# Minibinder mutations against an atypical PilZ domain protein

The target is a cyclic di-GMP receptor from Pseudomonadota that contains an atypical PilZ domain, and the sequence shown may be one domain of the protein.

Target sequence: MDRLNRVLSQEGVSYFTAIPLSWHPEAELSDGDIAVWMYGNVTLLRALATIEAMQPELDGDLGAGVGKVLERLEFKIDLTLSLVAKLLTQHAVRPSTCPVFVSAEGMEWISKEAAMEGDDIVISAYISPKLPQPLVLPAKIKSIQSESGGTRIYATFTHLSEEAQDWLSRTVFRYHRREVQQHSR

Its site is mostly helical, with a largely nonpolar surface interspersed with charged side chains. The binder has 70 residues and meets the site mainly through its second and third helices.

Starting binder sequence: SSSVAARLKSRIQELINSGKFSPESIKILKVLFELVDDFDDLGIDDDGLEESLEDFVDAIIDILEFVQRQ

Predicted complex (target, then binder):
Amino acid sequence: MDRLNRVLSQEGVSYFTAIPLSWHPEAELSDGDIAVWMYGNVTLLRALATIEAMQPELDGDLGAGVGKVLERLEFKIDLTLSLVAKLLTQHAVRPSTCPVFVSAEGMEWISKEAAMEGDDIVISAYISPKLPQPLVLPAKIKSIQSESGGTRIYATFTHLSEEAQDWLSRTVFRYHRREVQQHSR
Amino acid sequence: SSSVAARLKSRIQELINSGKFSPESIKILKVLFELVDDFDDLGIDDDGLEESLEDFVDAIIDILEFVQRQ
């Protein structure tokens, strides 16, 4: 998979990743569907943030004197997450992995499918391998550009609840900082 | 032993006994109960770590309830 350069979404904090991602046009959004999606999005993003924060705290604060109990605790955390992932993916079909830039305001990727500026779409994105369910993000295609590998799409999120927007922003900022730290000198 | 761990174990046990969850979800709740019990055995008296434990338990329960609605 070729490295993606950020072209259309040049503002704000973002991170680059390769994740299972799909999208489809959606002309009519019901308030019921939006509410279900936002509940799921908040739940998944909170869970991800909690999981990723807890492991460093346990490693750093407990010390070596509790090794076997800490080892059992860490195993049970991993087992819990593995069982949740198995439960959630029993019937799921994952989309192809796609290079994408992710920001709090939107996503930019290259699609092999045709797209039109102004189209309302729904994005399904598996933002972390620790979560077996996708975020479901309504969006509007803000700009497109023809590329040799397909159509470059920048879509901005729509209908995010205040809470979903907050948790998404926190996740984007956290992953951006990791990306900067991995490349800093 | 902390009151956070005792409260979380009680809450998890109530969910197990509720009859609302599938056998697969009950397995997860039982592992989660033992996880809290192991945390309690560490004797940690750090408010930040206790809050993180409670947030983790809440997140797993929220996921299980979300799955059940599907």

Both the structures and the binding outcomes described here are computed, not measured. Each design is compared with the parent sequence, the best design up to that point, and all mutations are in the binder.

## The paired helices

F to Y at position 39 with L to F at position 49 leaves computed binding about the same. Binder Y39 only grazes target L73, which F39 lies against, while F49 moves from target E57 to M54 and L73. Binder L42 and I44 lose target V66 and L62, so gains and losses may cancel.

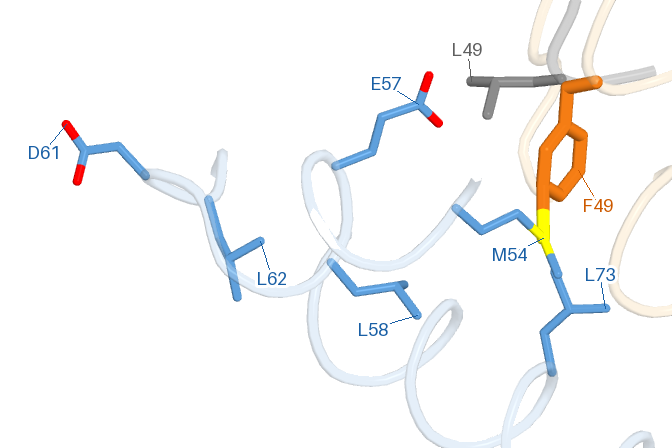
L to F at binder position 49 near target M54, E57 and L73, with the old side chain gray, the new one orange and target residues blue. Only one of the repeated predictions is pictured each time, with dashes for its possible hydrogen bonds; the text follows the consensus of the predictions, so the two can differ.

With V to F at position 31 and F to Q at position 66, the design is predicted to bind more weakly. In the parent sequence, V31 in helix 2 touches target L79, and F66 in helix 3 touches target Y39. The mutant cannot be placed reliably, so the cause is unresolved.

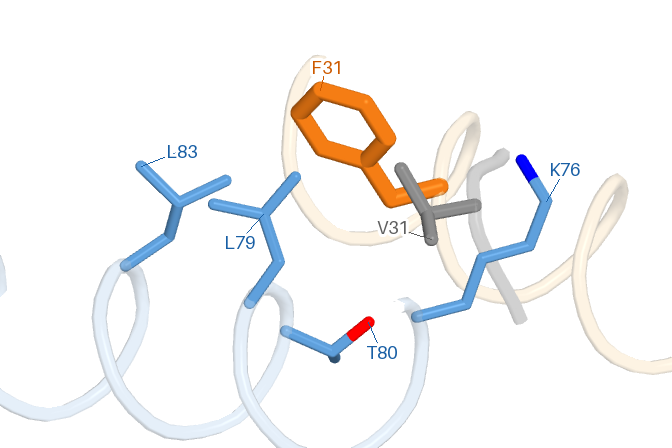
V to F at binder position 31, with target K76, L79, T80 and L83.

The calculation is indifferent to E to L at position 24 combined with F to N at position 66. Binder L24 keeps target L87 and adds K86, while N66 gives up target Y39. The ring at position 66 thus seems dispensable here, unless the leucine compensates.

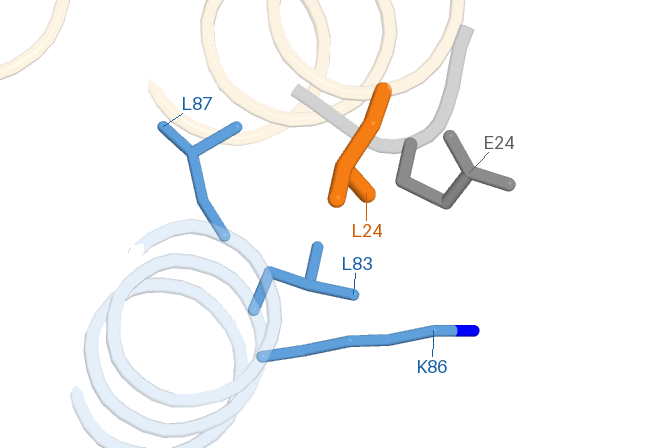
E to L at binder position 24, with target L83, K86 and L87.

I to Y at position 28 with S to L at position 52 is strongly disfavored by the calculation. Binder I28 sits against target L83, V84 and L87, and S52 hydrogen bonds to target E57. Tyrosine may crowd that nonpolar patch and leucine cannot form the bond, but the mutant's placement is too uncertain to test either idea.

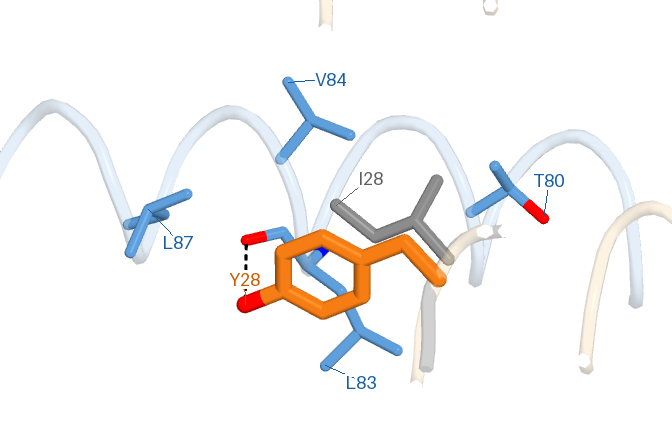
I to Y at binder position 28, with target T80, L83, V84 and L87.

## The interface margins and the nonpolar center

D to E at position 41 with V to H at position 67 is predicted to bind more tightly, and this design becomes the parent sequence. Binder D41 has no persistent partner, whereas E41 lies against target V69 and forms a salt bridge with R72, plausibly because it is one methylene longer. Binder H67 keeps the valine's partners, target L87 and L88. Elsewhere, binder F56 gains target T80, and binder D46 no longer sits near the like-charged target D61.

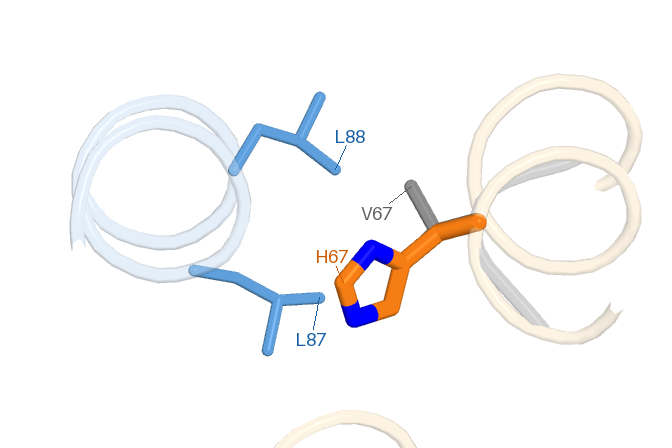
V to H at binder position 67, with target L87 and L88.

Computed binding falls steeply with L to Y at position 32 and F to V at position 66. In the new parent sequence, L32 only brushes target T80, while F66 covers target V36, Y39, G40 and Q133. No dependable complex emerges. Since asparagine was tolerated at position 66 earlier, loss of the ring may not be the whole explanation.

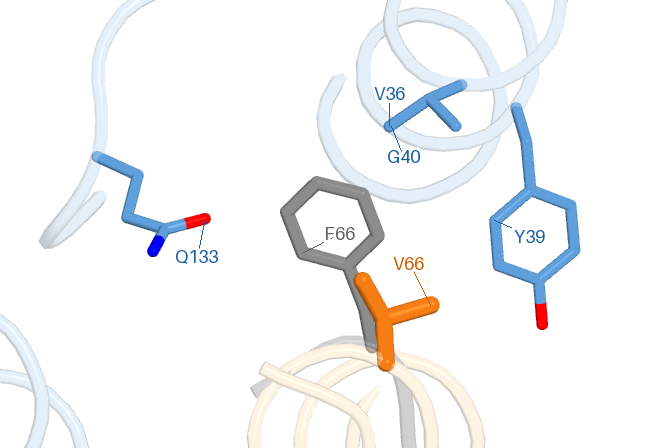
F to V at binder position 66, overlaid on the earlier design's pose, with target V36, Y39, G40 and Q133.

F to L at both positions 39 and 56 is expected to hurt greatly. Binder F39 contacts target L73, and F56 in helix 3 nestles among target I51, M54, I77, T80 and L81. The smaller leucines may leave these surfaces underfilled, although the mutant's position on the target is uncertain.

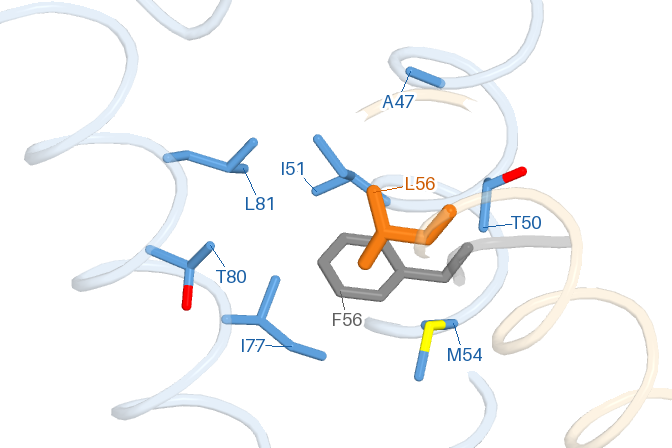
F to L at binder position 56, with target I51, M54, I77, T80 and L81.

## Helix 3 and its neighbors

I to V at position 60 with D to T at position 62 has little effect on computed binding. Binder V60 keeps target T80 but no longer reaches V84, and T62 drops the aspartate's faint contacts with target Y39, T43 and R46. Binder F66 also loses target Y39. These losses appear affordable.

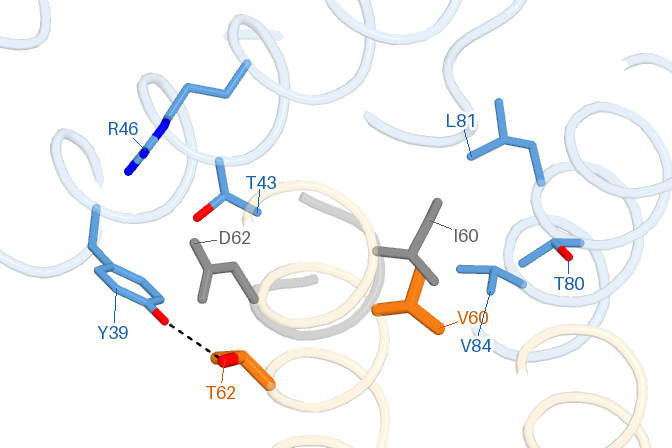
I to V at binder position 60 and D to T at position 62, with target Y39, T43, R46, T80 and V84.

E to R at position 34 with S to N at position 52 is neutral in the calculation. Binder residue 34 lies against target K76 with either charge, suggesting that its aliphatic portion makes the contact. Binder N52 loses the serine's contact with target M54 and its hydrogen bond to E57, and merely skims T50, A53 and M54. That bond does not seem essential.

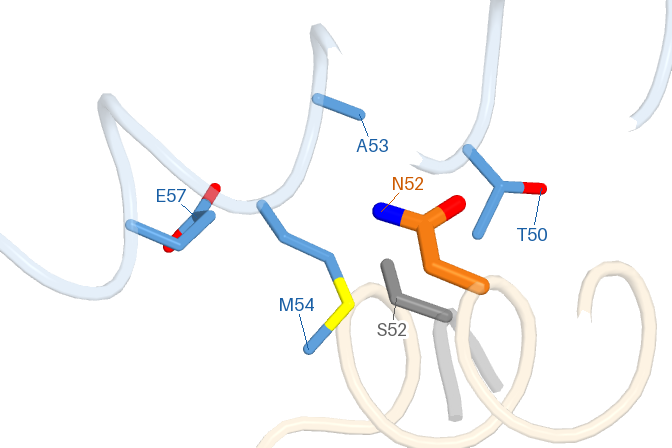
S to N at binder position 52, with target T50, A53, M54 and E57.

Predicted binding also holds steady with G to L at position 48 and L to M at position 53. Binder L48 stays at the fringe of target E57, like the glycine, while the flexible M53 keeps target M54 and adds L73. The added nonpolar contact brings no evident benefit, and the parent sequence is retained.

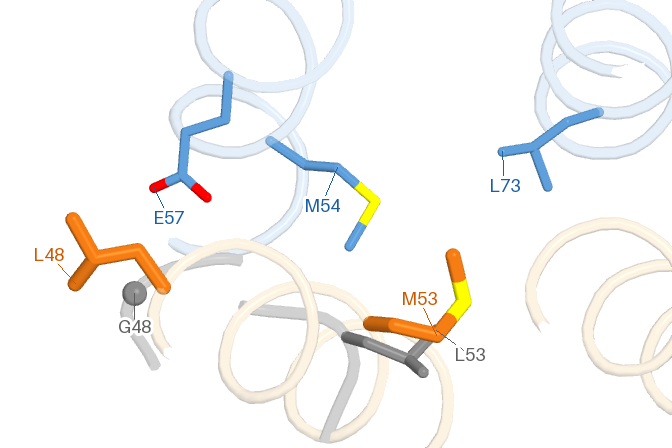
L to M at binder position 53 and G to L at position 48, with target M54, E57 and L73.

## Nonpolar contacts on helices 2 and 3

L to R at position 32 with L to I at position 42 is predicted to bind far more weakly, and no trustworthy arrangement results. Binder L42 rests on target V66, V69 and L70, where a β-branched isoleucine may fit poorly. L32 hardly reaches target T80, yet both designs that replace it fare very badly. It may support the binder's own fold, though neither design isolates it.

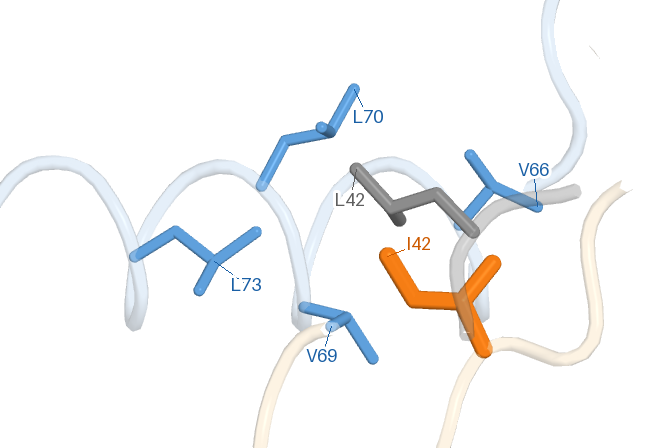
L to I at binder position 42, with target V66, V69, L70 and L73.

Computed binding goes down with F to Y at position 56 and H to T at position 67. Binder Y56 touches target T50 and I77 and hydrogen bonds to the I77 backbone, but loses I51, M54, T80 and L81. The shorter T67 lets go of target L87 and only grazes L88. The new hydrogen bond apparently cannot repay the lost nonpolar contact.

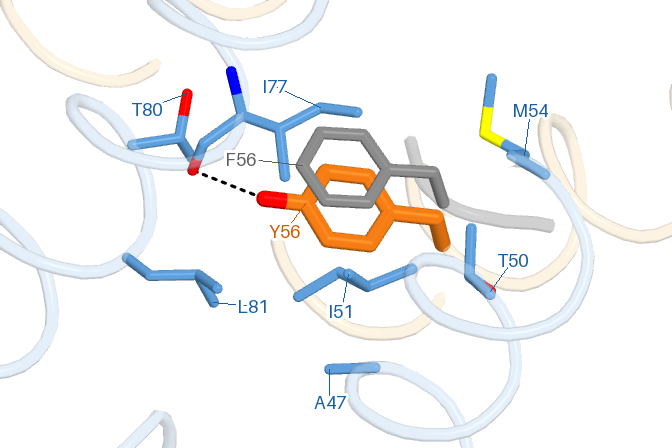
F to Y at binder position 56, with target T50, I51, M54, I77, T80 and L81.

## Around target R72 and M54

E to D at position 41 with D to H at position 55 is disfavored by the calculation. Restoring the shorter acid removes the contact with target V69 and the salt bridge to R72, and binder D38 no longer lies against R72. Binder H55 also sits more loosely on target T50 than the aspartate does.

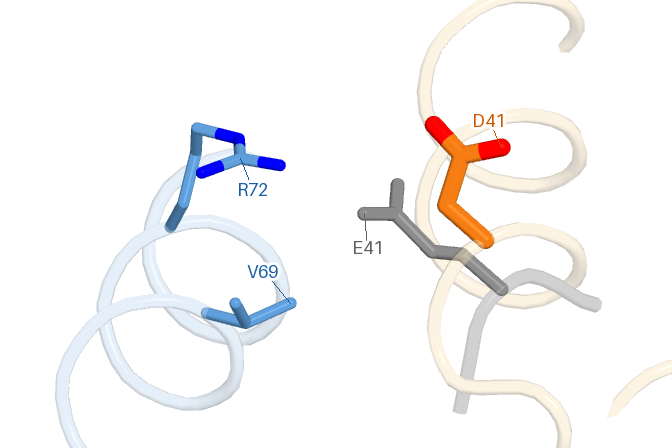
E to D at binder position 41, with target V69 and R72.

L to M at position 35 with F to S at position 56 lowers computed binding sharply. Binder L35 contacts target L73, K76 and I77, and the mutant has no reliable placement. Methionine is a mild change, whereas serine would leave the nonpolar space around F56 largely empty. That is the likelier cause, consistent with the leucine and tyrosine designs at position 56.

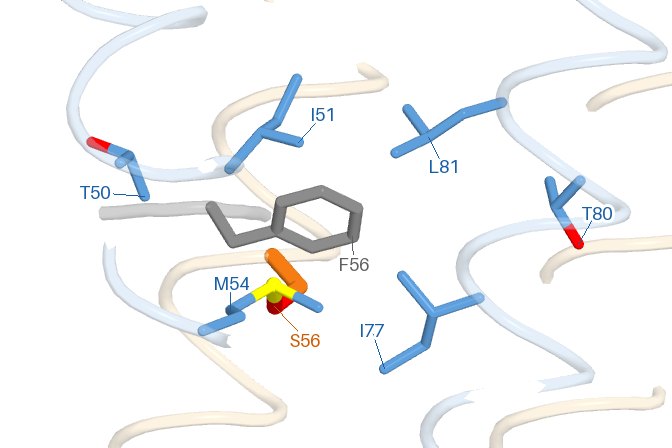
F to S at binder position 56, with target I51, M54, I77, T80 and L81.

E to D at position 41 with D to N at position 58 is expected to hurt. Binder residue 58 has no lasting target contact in either form. D41 again lacks target V69 and R72, and binder D38 loses side-chain packing with R72 and L73, which points toward position 41.

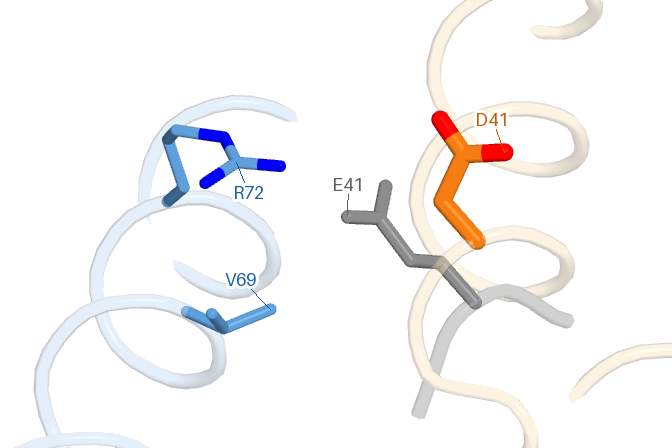
E to D at binder position 41, beside target V69 and R72.

The design with E to D at position 41 and L to M at position 49 is predicted to bind more weakly. The bridge to target R72 disappears, binder M49 leaves target E57, and binder D38 and I60 lose target L73 and V84, respectively. The same decline with different accompanying mutations suggests that the reach of glutamate matters.

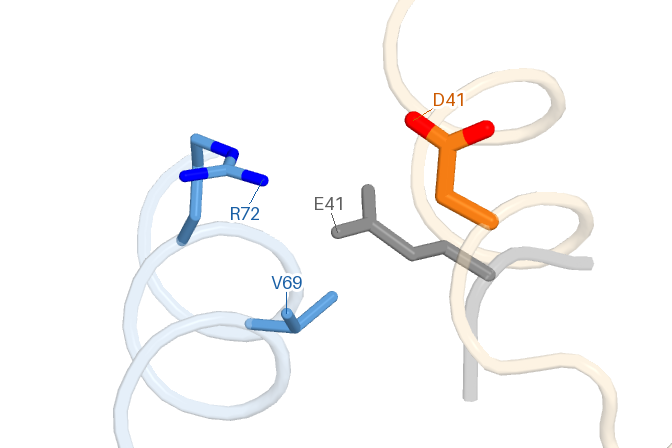
E to D at binder position 41, shown with target V69 and R72.

I to V at position 26 with S to Q at position 52 is predicted to bind far more tightly, and both mutations are kept. Binder residue 26 has no stable target contact before or after, while Q52 loses the hydrogen bond to target E57 and only skims M54. Farther along helix 3, binder I63 gains target A47 and binder R69 gains target Y39. The helix may seat differently, but the mutated residues' own contacts do not explain the gain, and neither can be credited alone.

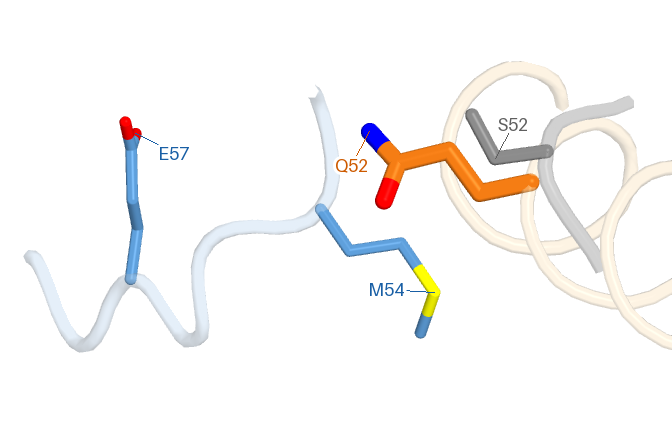
S to Q at binder position 52, with target M54 and E57.

## The assembled interface

This last design is the best overall, with a confidently modeled interface and far tighter predicted binding than the start. It carries I to V at position 26, D to E at position 41, S to Q at position 52 and V to H at position 67.

Final binder sequence: SSSVAARLKSRIQELINSGKFSPESVKILKVLFELVDDFDELGIDDDGLEEQLEDFVDAIIDILEFHQRQ

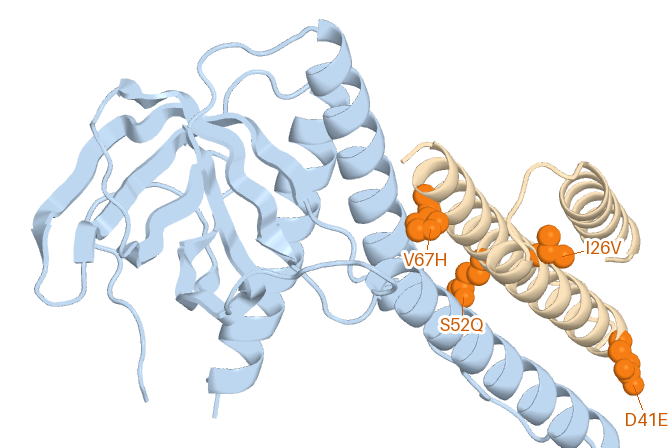
The whole final complex, with the target pale blue, the binder pale orange and side chains that differ from the start as orange spheres.

The predictions favor a continuous nonpolar face across two binder helices. On helix 2, aliphatic I28, V31, L35 and L42, together with aromatic F39, cover the target helix from V66 to L87. On helix 3, phenylalanine at position 56 fills the space among target I51, M54, I77, T80 and L81. Binder I63 meets target T43, A47, L88 and L131, and H67 reaches target L87 and L88. Acids at binder positions 38 and 41 complement the basic edge, with D38 bridging to target R72 and K76 and the longer E41 reaching R72.

The calculation disfavors designs that shorten E41, shrink F56 or make it more polar, replace L32, or pair tyrosine at position 28 with leucine at position 52. It favors V26 with Q52 and tolerates the tested changes at positions 24, 34, 48, 53, 60 and 62. Because every design changes two residues, these preferences for individual positions remain inferences.